# Side-chain replacements in an antibody against a Bacillota carrier domain

The target was a carrier domain-containing protein from Bacillota, possibly a single domain of it. The site lay on a partly helical surface where acidic side chains sat beside hydrophobic ones.

Target sequence: METVNRLKECLHSIGVIFEEDKENFLLSDVVEDSLMFVTLITEMEQEFEIEIPDEYIVPGRLASFKDLVEMVEELSAANE

Starting antibody Fv, heavy and light variable domains: VH: EVQLVESGGGLVQPGGSLRLSCAASGYTYSNLNIHWVRQAPGKGLEWIGGILINRQITIFSPKFKGRFTISADTSKNTAYLQMNSLRAEDTAVYYCARFGSDPDENYWGQGTLVTVSS VL: DIQMTQSPSSLSASVGDRVTITCRASSSISDSYLHWYQQKPGKAPKLLIYSASNLASGVPSRFSGSRSGTDFTLTISSLQPEDFATYYCQQRWDGSTFGQGTKVEIK

Folding the sequences together gives this model.
């Protein structure tokens, strides 16, 4: 819940529009191009104080909002 | 009404430098992206790179990284394309554009001509 | 990076003909990142189709977009005189890449 809410705030802060009442959605439906995707990654790294390895930043790996939540939780747990 | 206006084009000698500007007006977005695209005479469109003005985050075509840089002045809602070590093949019309997922948020300037000749 | 191979480079067709332009991506990309533009001489490109299949505002219904595998297709169902232009596909997933363009001439 905390991770989900904080990640939604990252999306809001970079101007991404999504359906708030959906539990999951495809990033390709809301993130318009690679510039916005890089911006989202940068925002997430700052918000969660993590470094997102390049192997996550490939086609097919981060397809949905749920994938983002799972990645953040995994990387945050590794830092503890 | 949103407008993008390029300026700074002109004639330059090979090896020279030139800075193009893309001034944005009529928008209320906090996260304005600006992309540079060029078109040589009689040729197709070629993407150079883009910047998110408020965050100063850039992406580049590998072809242009090193010789060209993109920057922005957030207070003026203006993006810049700095072109160095210019060659004859850099002669083109240079456009700035905004790419948005909403079709009504896709804008192009009218372009500025850069001519590199000896 | 992703290459967009566009074909044909040019074509001539009569008013009323069905015209098909194909753009092949070198790797699979989501529909959301594939767009089509129309460009007339001396003008900036104009967005025609966004997200592979959706018409931009004010674009006539004779234009449509579709996909099969890595092949994206722009179709003009009944060519009109004002459709004389060059058409480009664009991907926005890995930086951005345009196809080389298709010049449509009306005879």
């Amino acid at each position: 819940m905390e991770t989900v809410n904080r990640l939604k705030e990252c999306l809001h802060s970079i101007g991404v529009i999504f359906e708030e009442d959906k539990e999951n959605f495809l990033l390709s439906d809301v993130v318009e191009d690679s510039l916005m995707f890089v911006t989202l990654i940068t925002e997430m790294e700052q918000e969660f104080e993590i470094e997102i390895p390049d192997e996550y930043i490939v086609p097919g790996r981060l397809a949905s909002f749920k994938d983002l939540v799972e990645m953040v939780e995994e990387l945050s747990a590794a830092n503890e | 009404e949103v407008q993008l206006v390029e300026s700074g084009g002109g004639l330059v000698q090979p090896g020279g430098s030139l800075r193009l500007s893309c001034a944005a007006s009529g928008y209320t977005y906090s996260n304005l992206n600006i992309h540079w695209v060029r078109q040589a005479p009689g040729k197709g469109l070629e993407w150079i790179g883009g910047i998110l003005i408020n965050r100063q985050i850039t992406i580049f075509s590998p072809k242009f990284k090193g010789r060209f840089t993109i920057s922005a002045d957030t207070s003026k809602n203006t993006a810049y394309l700095q072109m160095n070590s210019l060659r004859a093949e850099d002669t083109a019309v240079y456009y700035c554009a905004r790419f948005g997922s909403d079709p009504d948020e896709n804008y192009w300037g009218q372009g500025t001509l850069v001519t590199v000749s000896s | 990076d992703i290459q967009m191979t566009q074909s044909p480079s040019s074509l001539s067709a009569s008013v009323g003909d069905r015209v098909t332009i194909t753009c092949r991506a070198s790797s699979s990309i989501s529909d959301s990142y594939l767009h089509w533009y129309q460009q007339k001489p001396g003008k900036a490109p104009k967005l025609l189709i966004y997200s592979a299949s959706n018409l931009a505002s004010g674009v006539p219904s004779r234009f449509s977009g579709s996909r099969s595998g890595t092949d994206f297709t722009l179709t003009i169902s009944s060519l009109q005189p004002e459709d004389f232009a060059t058409y480009y596909c664009q991907q926005r997933w890995d930086g951005s890449t345009f196809g080389q363009g298709t010049k449509v001439e009306i005879k």

Numbering runs sequentially along each chain, not by an antibody scheme. All structures and effects were computed rather than measured, each outcome coming from a comparison of predicted interfaces. Every variant was built on and judged against the parent, meaning the best design up to that point.

## Heavy G to Y at position 100

Replacing G with Y at heavy position 100, in CDR-H3, was predicted to be harmful. The glycine had only grazed target E32, and with tyrosine the complex could not be modelled reliably. A large ring may not have fitted where there had been no side chain.

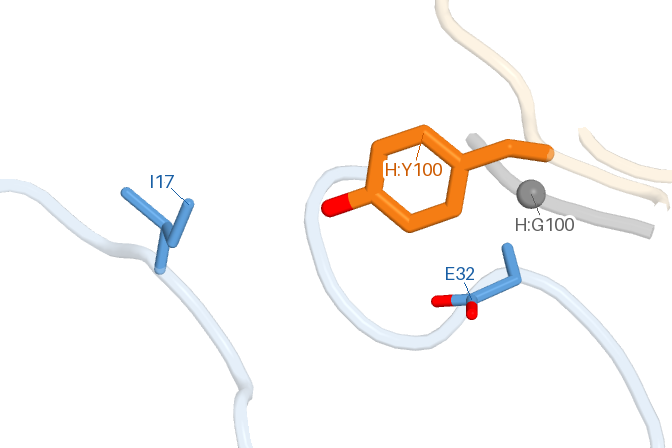
Heavy G to Y at position 100 near target I17 and E32, with the old residue in gray, the new in orange and the target's residues in blue. These views use one predicted model apiece and draw its polar contacts as dashes; some don't hold up in repeat predictions, and the text doesn't count them.

## Light R to N at position 92

With R changed to N at light position 92, in CDR-L3, predicted affinity stayed about the same. Both residues lay against target D33 and formed a backbone-to-backbone hydrogen bond with target S34. That bond needs no particular side chain, which may explain why the positive charge was dispensable.

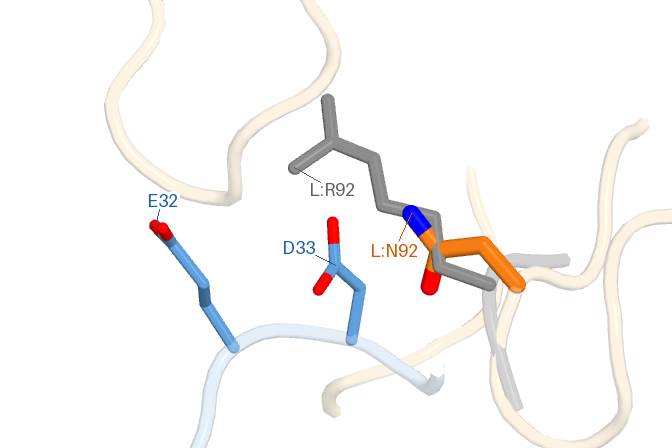
Light R to N at position 92, with target E32 and D33.

## Heavy S to H at position 101

S to H at heavy position 101, in CDR-H3, was predicted to be harmless but no help. Histidine kept the backbone hydrogen bond and the packing with target E32, while the bond from serine's hydroxyl disappeared. That hydroxyl apparently contributed little.

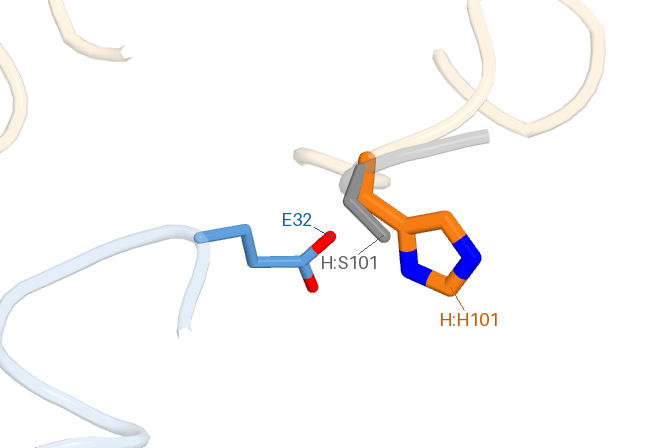
Heavy S to H at position 101, with target E32.

## Light R to K at position 92

Exchanging R for K at light position 92 left predicted affinity essentially unchanged. Lysine preserved arginine's contacts and added a hydrogen bond to the backbone of target E32. Elsewhere, heavy N33 and H35 gained hydrogen bonds to target D33, and heavy R98 gained a salt bridge with target E32. These additions were not enough to displace the parent, perhaps because polar groups must give up water to pair.

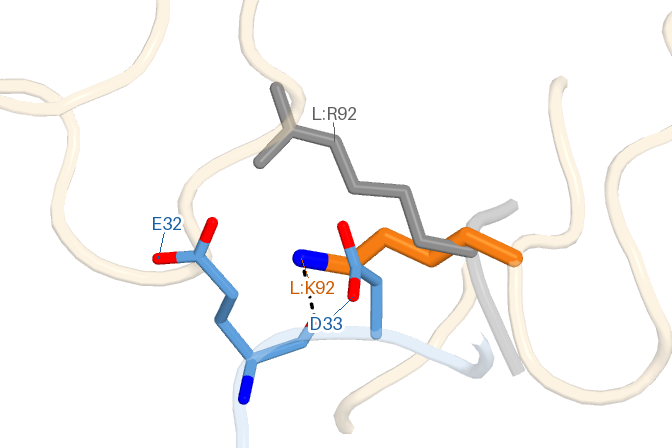
Light R to K at position 92, with target E32 and D33.

## Heavy I to Y at position 51

Predicted affinity was lower after I to Y at heavy position 51, in CDR-H2. Isoleucine had made only marginal contact with target L35, and the variant yielded no dependable binding geometry. This position commonly faces into the antibody, so tyrosine may have disturbed the support beneath the loop.

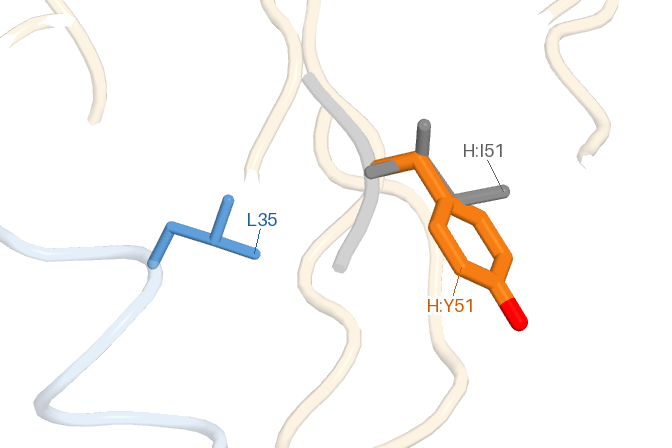
Heavy I to Y at position 51, with the variant laid onto the parent's pose beside target L35.

## Heavy I to F at position 59 and light W to L at position 93

Together, I to F at heavy position 59 and W to L at light position 93 were predicted to be harmful. In the parent, heavy I59 rested against target S34, L35 and V38, while light W93 covered target P59. The variant's placement was uncertain. Phenylalanine could have crowded the helix, or leucine could have been a poor substitute for a broad ring against proline, but neither was tested alone.

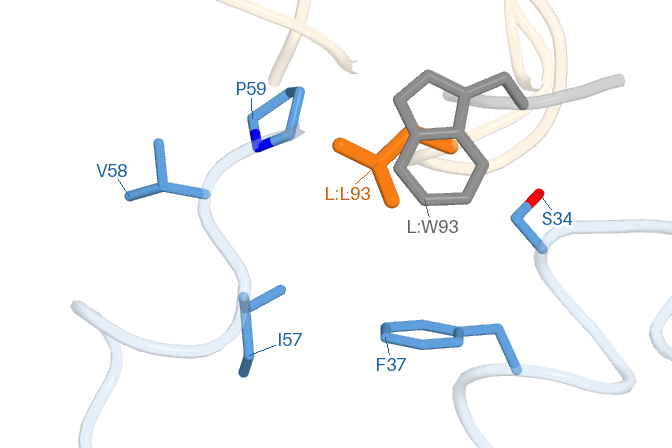
Light W to L at position 93, with target S34, F37, I57, V58 and P59.

## Heavy N to Y at position 33

N to Y at heavy position 33, in CDR-H1, made predicted affinity much higher. Asparagine had scarcely reached target E32 and L35. Tyrosine lay against target L35 and M36 and formed a hydrogen bond to the backbone of target I14, a natural fit for a greasy ring with a polar tip.

The hydrogen bond from heavy H35 to target D33 and the salt bridge from heavy R98 to target E32 also appeared. Both had arisen with light K92 without benefit, so the tyrosine's own contacts were the likelier cause. This variant became the parent.

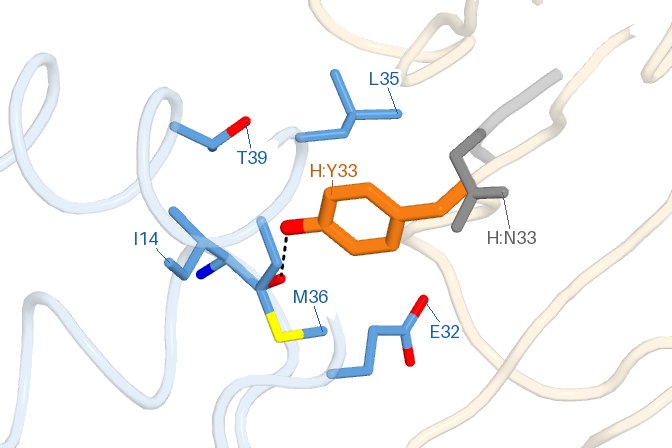
Heavy N to Y at position 33, with target I14, E32, L35, M36 and T39.

## Heavy I to Y at position 57

Changing I to Y at heavy position 57, in CDR-H2, lowered predicted affinity. Isoleucine had leaned on target T39. Tyrosine touched target T39, T42 and E43 and hydrogen-bonded to target E43 and Q46. These richer contacts did not explain the loss, and the parent kept its isoleucine.

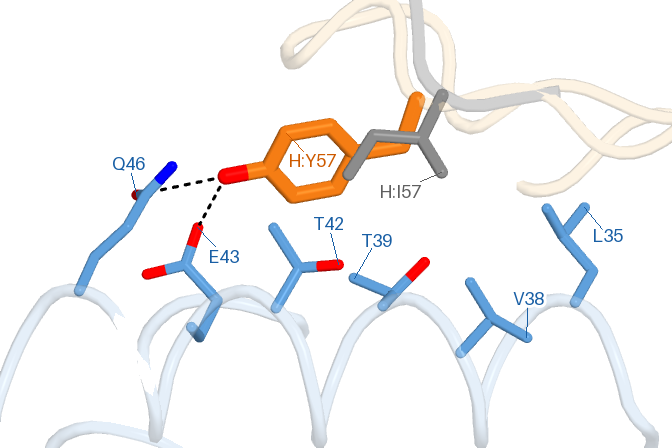
Heavy I to Y at position 57, with target L35, V38, T39, T42, E43 and Q46.

## Heavy R to K at position 55 and G to S at position 100

Pairing R to K at heavy position 55, in CDR-H2, with G to S at heavy position 100 was predicted to be harmless. Lysine retained the salt bridge with target E43 but lost arginine's hydrogen bond to the backbone of target S13. Serine added a hydrogen bond to target E32. The effects may have cancelled or both been negligible, and neither replacement was carried forward.

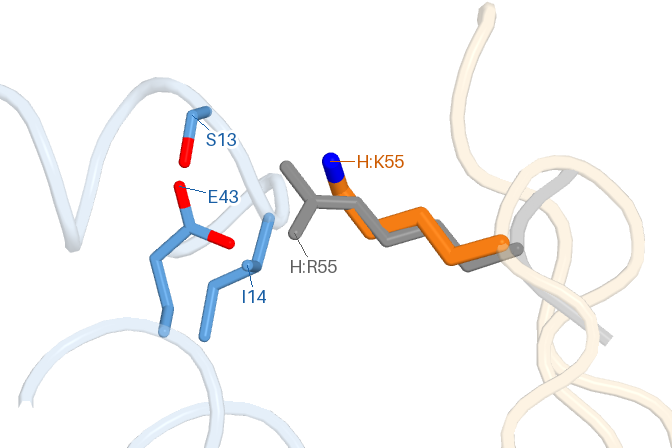
Heavy R to K at position 55, with target S13, I14 and E43.

## Light S to G at position 30

The replacement of S by G at light position 30, in CDR-L1, was predicted to be harmful. Serine had brushed target S28, whereas glycine made no consistent contact. Heavy G100 gained a backbone hydrogen bond to target E32 and light W93 met target V58, yet the parent stayed ahead. So faint a lost contact hardly explained this; glycine may have loosened the loop carrying light S32 and Y33, both of which touched the target.

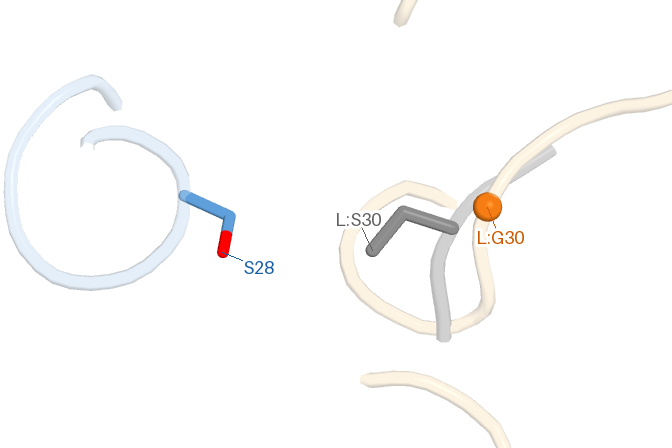
Light S to G at position 30, with target S28.

## Heavy I to Q at position 57

Predicted affinity was far lower with I to Q at heavy position 57. Isoleucine's contact with target T39 gave way to a complex that could not be placed with confidence. Taken with the tyrosine result, this suggested that a compact, nonpolar side chain suited this stretch of helix better than a longer one with a polar end.

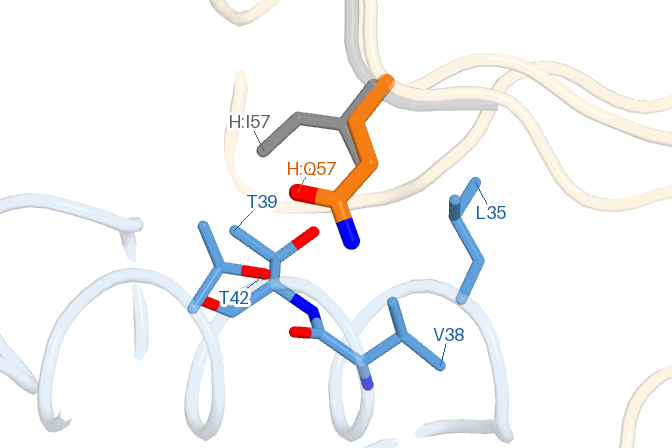
Heavy I to Q at position 57, with the variant laid onto the parent's pose beside target L35, V38, T39 and T42.

## Heavy S to K at position 101

S to K at heavy position 101 was predicted to be helpful. In this parent, serine only skimmed target V30 and E32. Lysine stretched along target D29, V30 and E32, hydrogen-bonded to the backbone of target S28, and bonded to target E32 through its own backbone.

Its length and positive charge probably suited this acidic stretch, although it formed no salt bridge. Histidine, shorter and mostly uncharged, had brought no gain in the earlier parent. The lysine variant became the new parent.

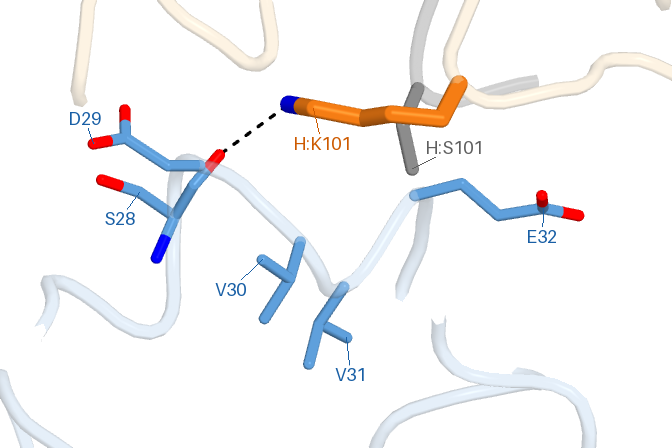
Heavy S to K at position 101, with target S28, D29, V30, V31 and E32.

## Heavy R to K at position 55 and I to V at position 57

Combining R to K at heavy position 55 with I to V at heavy position 57 had little effect on predicted affinity. Lysine gave up arginine's hydrogen bonds to target S13, touched target I14 and kept the salt bridge with target E43. Valine still met target T39 but, unlike isoleucine in this parent, missed target T42. Its tolerance fitted a preference for compact, nonpolar residues. The parent was retained.

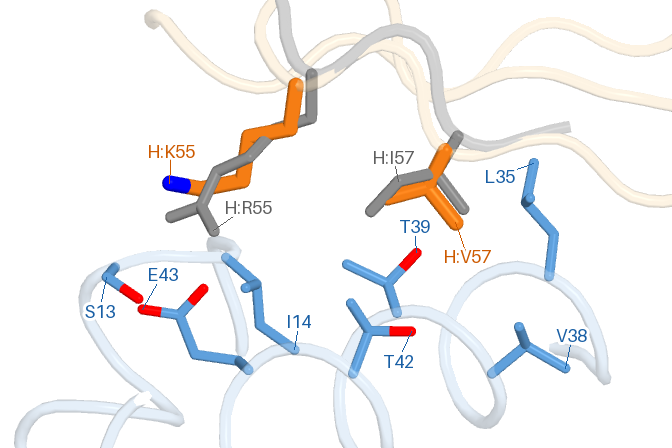
Heavy R to K at position 55 and I to V at position 57, with target S13, I14, L35, V38, T39, T42 and E43.

## Heavy R to K at position 55

On its own, R to K at heavy position 55 was predicted to be harmless, and the parent again stood. Hydrogen bonds to the side chain and backbone of target S13 vanished, while the salt bridge with target E43 persisted. Those bonds thus seemed expendable, and either basic residue could serve.

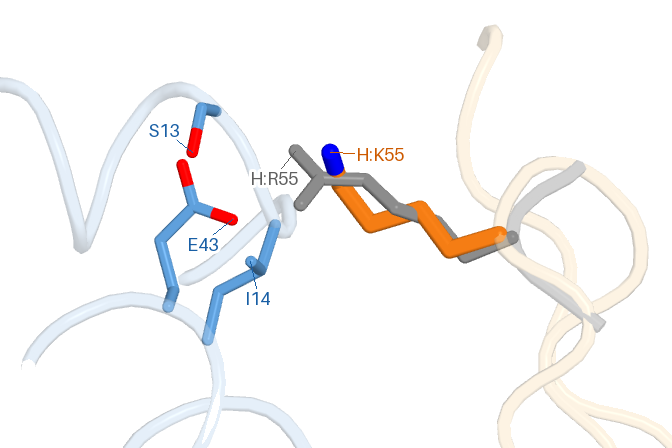
Heavy R to K at position 55, with target S13, I14 and E43.

## Heavy L to N at position 52 and R to K at position 55

Predicted affinity was higher with L to N at heavy position 52 and R to K at heavy position 55, both in CDR-H2. Leucine had pressed against target T39, while asparagine only lightly met target L35 and T39. Lysine now lay against target T39, hydrogen-bonded to target S13 and held the salt bridge with target E43.

Since lysine alone had been neutral in the same parent, the gain pointed to asparagine, either by itself or through the pairing. The smaller residue may have left room for lysine to settle against the helix. Both replacements were kept.

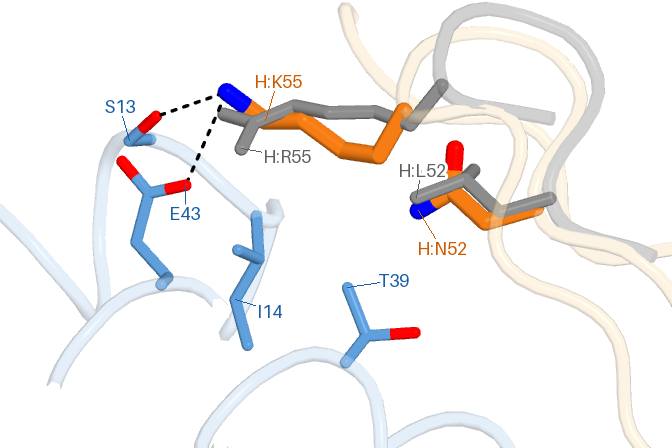
Heavy L to N at position 52 and R to K at position 55, with target S13, I14, T39 and E43.

## The resulting design and what the target favored

That variant was the best overall, with a confidently modelled interface and a predicted affinity far above the start. It carried heavy Y33, N52, K55 and K101, with the light chain unchanged.

Final sequences: VH: EVQLVESGGGLVQPGGSLRLSCAASGYTYSNLYIHWVRQAPGKGLEWIGGININKQITIFSPKFKGRFTISADTSKNTAYLQMNSLRAEDTAVYYCARFGKDPDENYWGQGTLVTVSS VL: DIQMTQSPSSLSASVGDRVTITCRASSSISDSYLHWYQQKPGKAPKLLIYSASNLASGVPSRFSGSRSGTDFTLTISSLQPEDFATYYCQQRWDGSTFGQGTKVEIK

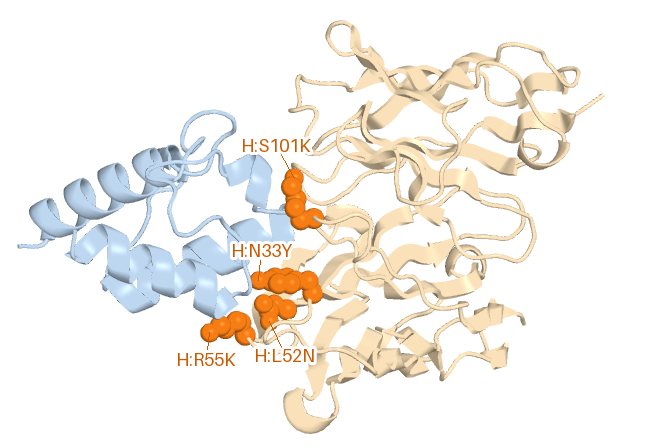
The whole final complex, with the target in pale blue, the antibody in pale orange and side chains that differ from the start as orange spheres.

The predictions favored tyrosine at heavy position 33, covering target L35 and M36 while bonding to the backbone of target I14. Along the target's acidic stretch, they favored a long, basic residue at heavy position 101, with heavy R98 pairing with target E32 and heavy H35 with target D33. At the helix bearing target T39 and E43, they favored a compact, nonpolar residue at heavy position 57 and a positive charge at heavy position 55, best as lysine alongside heavy N52.

Light position 92 accepted R, N or K, each keeping the backbone bond to target S34. Light S32, Y33 and G95 supplied further hydrogen bonds but were never varied. The predictions argued against tyrosine at heavy positions 51, 57 and 100, glutamine at heavy position 57, glycine at light position 30, and exchanging heavy I59 and light W93 together for F and L. Extra hydrogen bonds alone were a poor guide to higher predicted affinity.